# Side-chain changes in a minibinder against a YpoC family protein

The target is a YpoC family protein from *Alkalicoccobacillus gibsonii*, possibly a single domain of it.

Target sequence: MNICDQAHAWSRDVYLPQLFTRWYELDHVLSIYHEEEDKAKVASVTPEYTALLLEALFWINHQLVPTLIHIEDNIKELTYTPPNSRERIEFVLLAPHRYRSFVQMKSFMEELEKLYARVKILEAKSTN

Starting binder, 83 residues: MSELEKLLKQRKMVYGVIKLLILLFTAESPEEKKERLKALAEYAKSGGDLSPLLEILKEFAKKNPRYKDEYEAIKKIVKKVKQ

The site on the target combines a helical surface running from A43 to E55, a loop containing L64, V65, L68 and I69, and a patch from L93 to H97. The binder lays its first helix across this site, while its third helix meets the loop and the patch.

All structures and outcomes here are computed predictions, not binding measurements. Each trial changes the binder and is compared with the parent sequence, the best design up to that point.

## Trial 1: V17P, I22A and F25R

Together, V17P, I22A and F25R underperform by a wide margin in silico, and no reliable complex emerges. In the parent sequence, V17 touches the target's L68, I22 lies against its A43, T46, P47 and P96, and F25 meets its L94. Proline can disrupt a helix, alanine removes packing surface, and arginine brings charge beside a leucine. Any of these could be responsible.

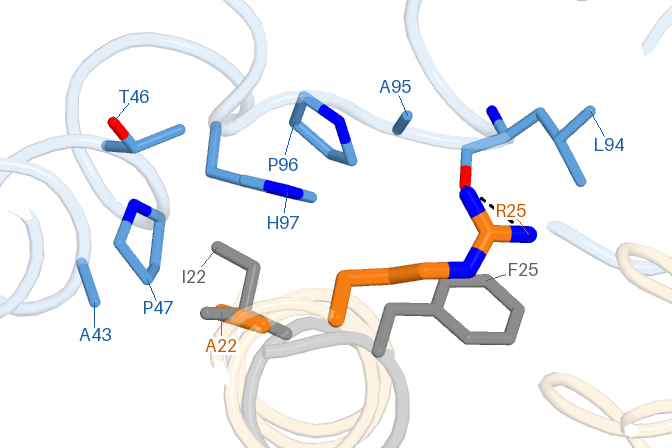
F25R and I22A near the target's A43, P47, L94 and P96, with old side chains gray, new ones orange and target residues blue. These views use one predicted model apiece and draw its polar contacts as dashes; the text counts only contacts that most of the models share.

## Trial 2: L7F, R11V and E55I

The combination of L7F, R11V and E55I is predicted to bind far worse, with no dependable placement on the target. The binder's L7 originally rests on the target's Y15 and W59, its R11 forms a salt bridge with the target's E55, and its own E55 touches the target's I69. Losing the bridge or crowding the aromatic rings could be costly, but the effects cannot be separated.

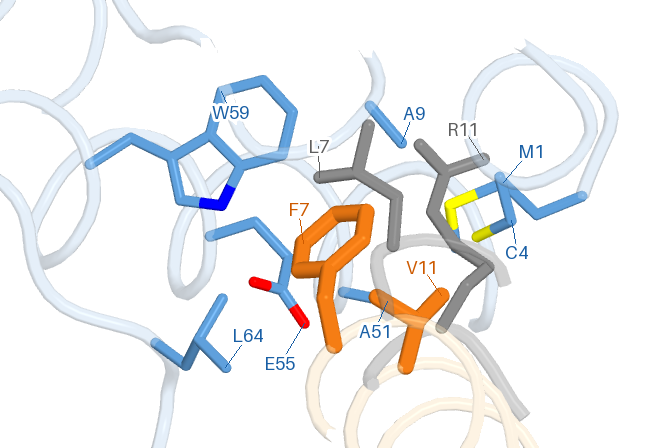
L7F and R11V near the target's A51, E55, W59 and L64.

## Trial 3: E3N, Q10G and Y15A

E3N, Q10G and Y15A leave predicted binding about level. Binder position 3 only grazes the target in either form. Glycine gives up Q10's packing on the target's E55, L64 and V65, along with a hydrogen bond to the V65 backbone. Alanine keeps the contact with the target's P47 but loses E48, while the binder's I18 gains the target's P96. Gains and losses may cancel, and the parent sequence stays.

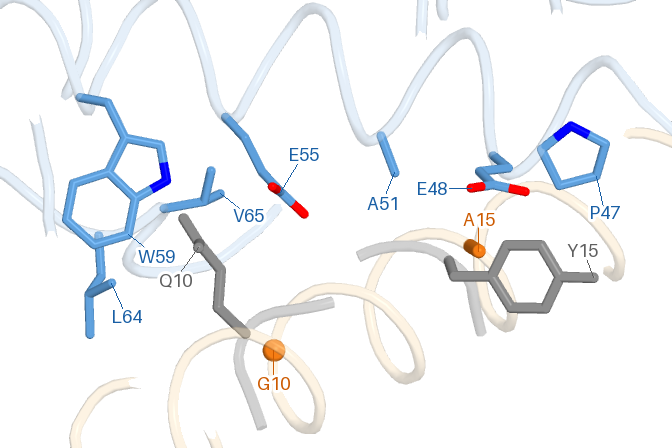
Q10G and Y15A near the target's P47, E48, E55, L64 and V65.

## Trial 4: Y15T

Y15T outperforms the parent sequence in silico and is carried forward. The tyrosine lies against the target's P47 and E48, whereas threonine touches only P47. The binder's R11 now forms a salt bridge with the target's E48, and its I18 reaches the target's P96. Removing the bulky ring plausibly frees the glutamate and lets the first helix settle.

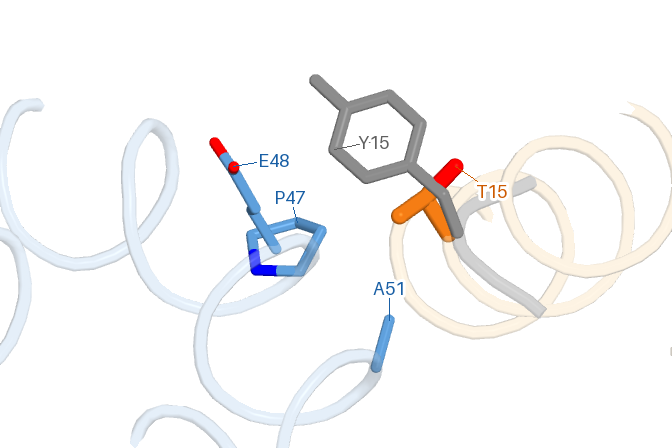
Y15T beside the target's P47, E48 and A51.

## Trial 5: T15H, I22P and E55L

T15H, I22P and E55L are predicted to weaken binding severely, leaving no trustworthy bound arrangement. They replace the binder's contacts with the target's P47 at position 15, the A43, T46, P47 and P96 cluster at position 22, and I69 at position 55. Proline is a likely culprit because it cannot donate a helical backbone hydrogen bond, though the other changes may contribute.

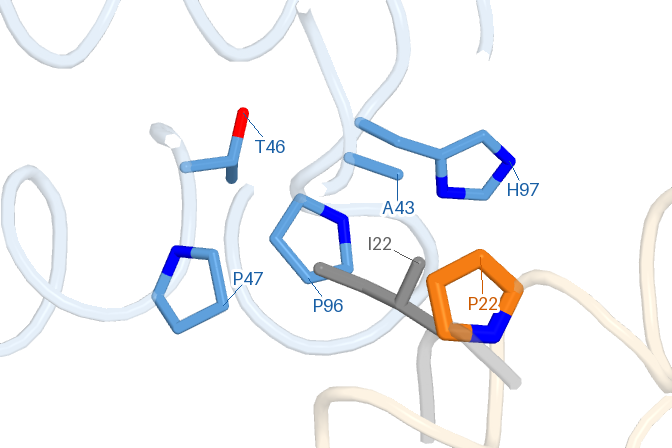
I22P near the target's A43, T46, P47 and P96, with the variant laid onto the earlier design's pose.

## Trial 6: V17W

With V17W, the binder is predicted to bind worse. Tryptophan touches the target's L68 just as valine does, but the binder's K6 loses the target's L64, and its R11 loses the salt bridge to the target's E48. The large ring may displace the first helix without finding a new partner.

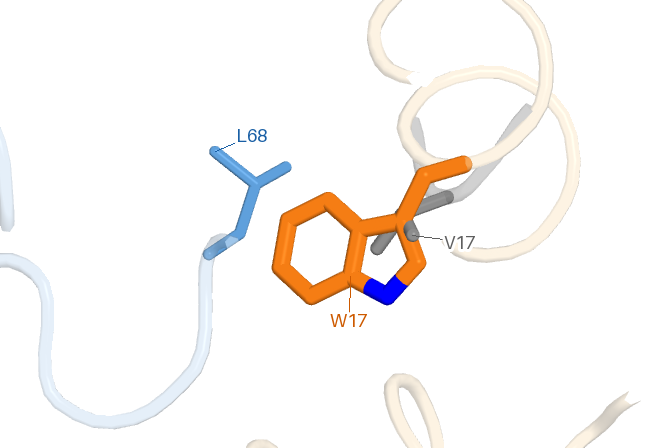
V17W beside the target's L68.

## Trial 7: V17L

V17L underperforms in silico. Leucine keeps the contact with the target's L68, while the binder's M13 loses the target's T67. Leucine generally suits a helix better than valine does, so the result suggests a problem of fit, with little room for a longer side chain.

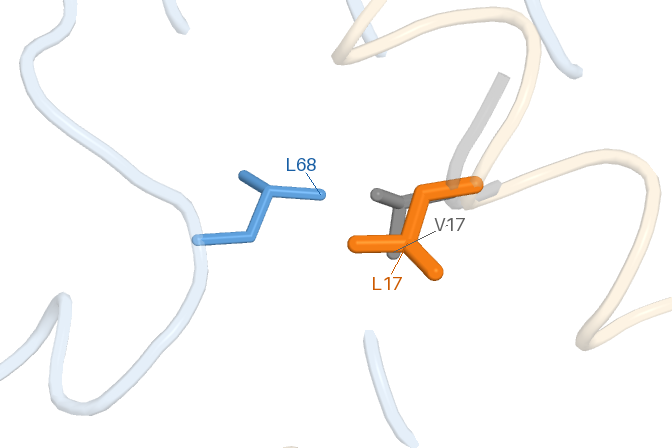
V17L beside the target's L68.

## Trial 8: I56V

I56V is predicted to weaken binding. From the third helix, isoleucine reaches both L68 and I69 of the target, but valine, one carbon smaller, reaches only L68. The binder's Q10 also loses packing, and its R11 no longer pairs with the target's E48. Full hydrophobic contact with this loop may help hold the whole binder in position.

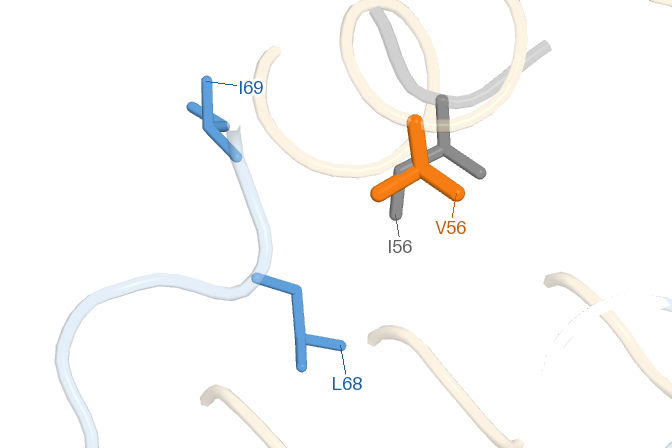
I56V beside the target's L68 and I69.

## Trial 9: I56Q

The I56Q variant is predicted to bind much worse and cannot be placed on the target with confidence. A polar amide replaces the hydrocarbon that covers the target's L68 and I69, and these side chains offer it no hydrogen-bond partner. Together with the valine result, this suggests that the position needs both sufficient size and nonpolar character.

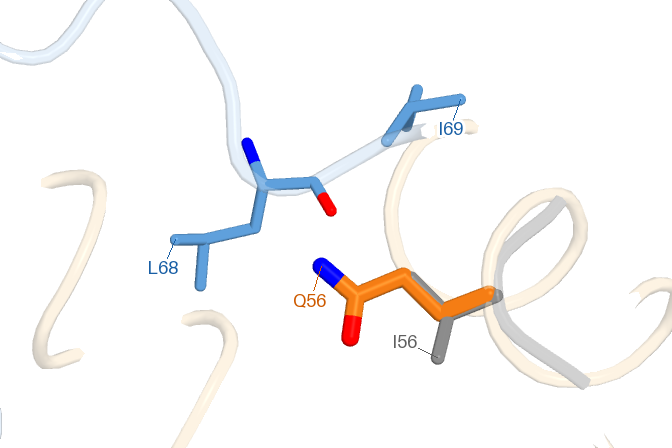
I56Q near the target's L68 and I69, with the variant laid onto the earlier design's pose.

## Trial 10: P52A

P52A makes little difference in silico and is not retained. Proline only brushes the target's I69, whereas alanine packs against it. Elsewhere, the binder's K63 loses a salt bridge with the target's E72. The two effects may offset each other, or neither may matter much.

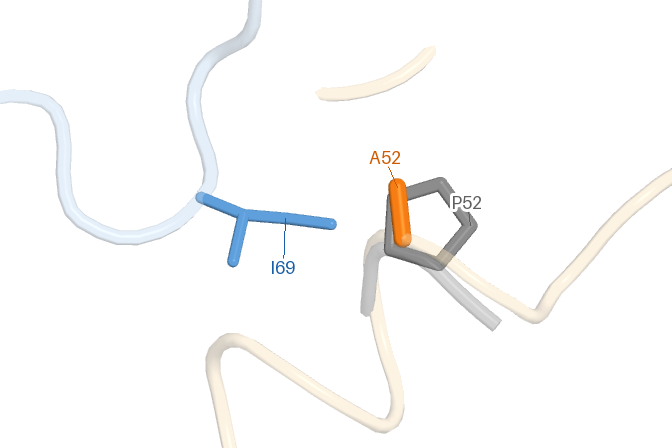
P52A beside the target's I69.

## Trial 11: Q10F

Predicted binding weakens with Q10F. Glutamine contacts the target's E55, L64 and V65 and hydrogen-bonds to the V65 backbone. Phenylalanine cannot make that bond and lies along V65, P66 and T67 instead, while the binder's V14 loses the target's V65. Since glycine is tolerated here alongside other changes, the ring's bulk may matter as much as the missing bond.

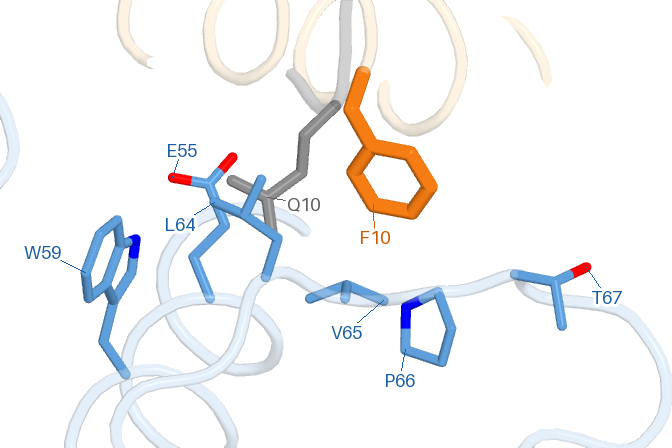
Q10F near the target's E55, L64, V65, P66 and T67.

## Trial 12: V14A

V14A underperforms drastically in silico, yielding no credible complex. The valine sits among the target's A51, V65 and L68, linking the helical surface to the loop. Alanine lacks its two branching methyl groups and probably leaves a gap in the middle of this hydrophobic contact.

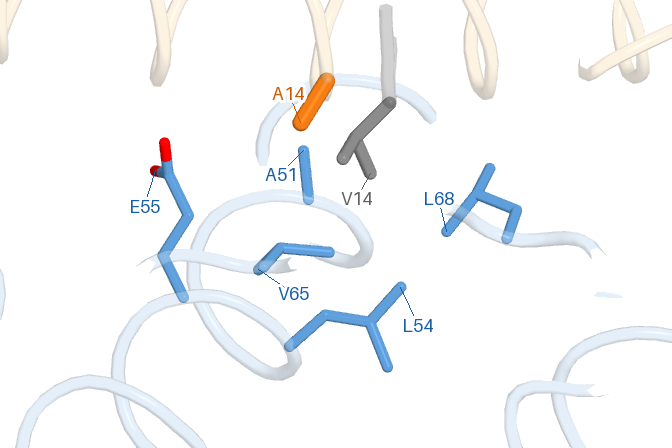
V14A among the target's A51, L54, V65 and L68.

## Trial 13: T26S

T26S is predicted to strengthen binding greatly and joins Y15T in the parent sequence. Both threonine and serine touch the target's H97. The binder's I18 gains the target's L68, while its I22 loses the target's A43. Dropping a methyl group may ease the fit at this end of the helix, but the contacts do not explain so large an effect.

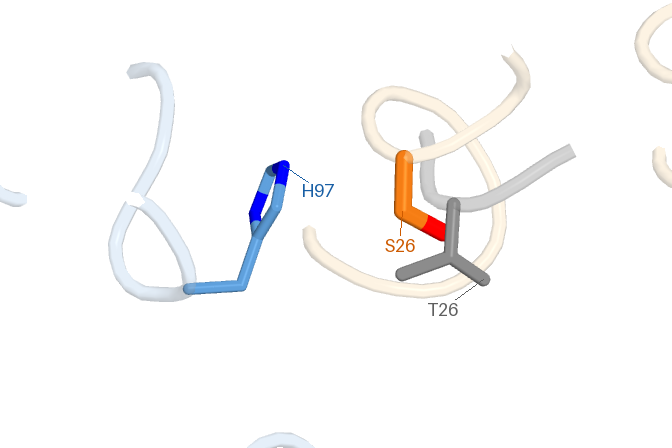
T26S beside the target's H97.

## Trial 14: K6Q, R11H and F25I

As a set, K6Q, R11H and F25I outperform the parent sequence in silico, and all are kept. Glutamine has less contact with the target's L64 than lysine does. Arginine's salt bridges to the target's E48 and E55, and its hydrogen bond to the target's Y15, give way to a histidine that packs on E48, L52 and E55 and hydrogen-bonds to E55. Isoleucine rests against the target's H97, which phenylalanine by now only skims.

The binder's E3 and L4 also gain contact with the target's S11 and Y15, respectively. The first helix may be better seated at both ends, although no single change can be credited.

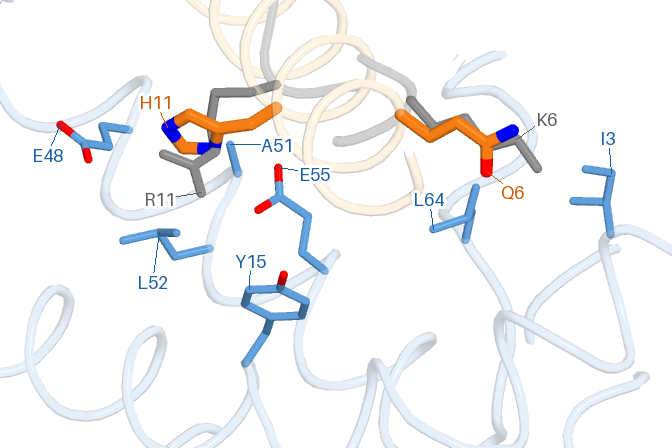
R11H and K6Q near the target's Y15, E48, L52, E55 and L64.

## Trial 15: L7P, L20A and I22T

A binder carrying L7P, L20A and I22T is predicted to bind worse. Proline keeps the target's W59 but loses its Y15, and the binder's E3 and L4 lose their contacts too. Position 20 has no stable target contact in either form. Threonine at 22 retains the target's A43 but gives up T46, P47 and P96. A distorted helix start and thinner hydrophobic packing are both plausible causes.

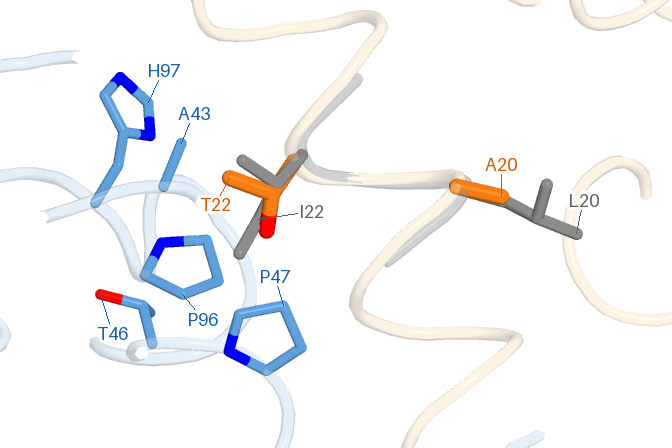
I22T and L20A, with the target's A43, T46, P47 and P96.

## Trial 16: V17L

In the present parent sequence, V17L underperforms in silico. Leucine scarcely reaches the target's L68, and the binder shifts on the site. Its L4 moves from the target's Y15 to W10, its E3 loses the target's S11, and its T15 gains a hydrogen bond to the target's E55. As in the earlier background, the longer side chain seems to disturb the seating of the helix.

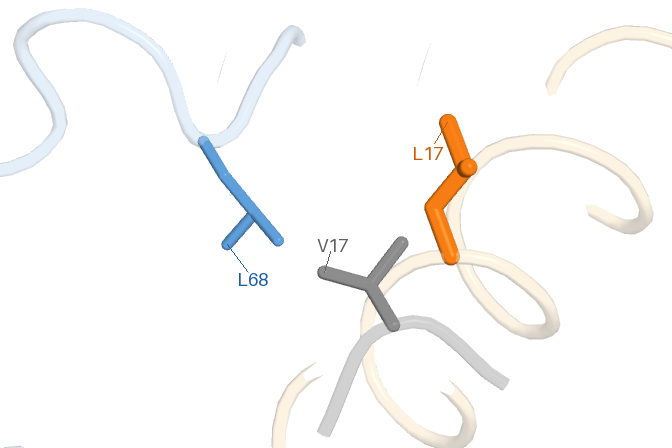
V17L near the target's L68.

## Trial 17: G16L

G16L is predicted to bind about equally well and is not adopted. Neither glycine nor leucine makes lasting contact with the target, although the binder's I22 gains the target's H97. Leucine usually stabilizes a helix relative to glycine, but no benefit is evident here.

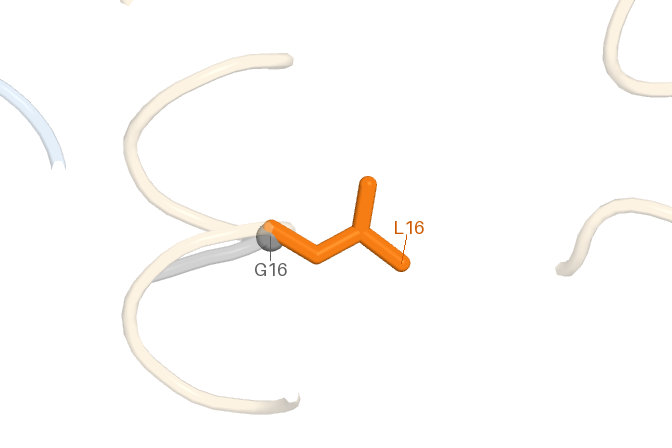
G16L, with no target residue close enough to be drawn.

## The resulting design

The best design comes from trial 14 and carries K6Q, R11H, Y15T, F25I and T26S. It far outperforms the starting binder in silico, and its interface is predicted with confidence.

Final sequence: MSELEQLLKQHKMVTGVIKLLILLISAESPEEKKERLKALAEYAKSGGDLSPLLEILKEFAKKNPRYKDEYEAIKKIVKKVKQ

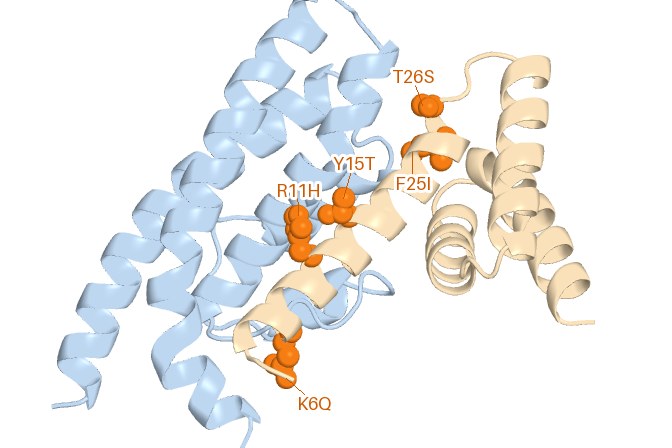
The final complex, with the target pale blue, the binder pale orange and side chains that differ from the start as orange spheres.

## What the target wants from a binder

The predictions favor a closely fitted hydrophobic center around the target's L68. The clearest requirements in the binder are V14, set among the target's A51, V65 and L68, and I56, facing its L68 and I69 loop. Valine at 17 is preferred to leucine or tryptophan. The binder's L7, I18, I22 and F60 extend the nonpolar surface in the model, though none is tested alone.

Around this center, the predictions favor compact polar side chains: threonine at binder position 15, beside the target's P47 and E48, and serine at 26, beside its H97. Glutamine at 10 suits the target's V65 backbone better than phenylalanine does. H11, facing the target's glutamates, and I25, against its H97, are supported only as a set with Q6. Binder positions 16 and 52 tolerate the changes tried.

The predictions argue against shrinking binder residues 14 or 56, making 56 polar, and adding bulk at 10 or 17. Proline within the first helix is also best avoided, although that evidence comes only from combined changes.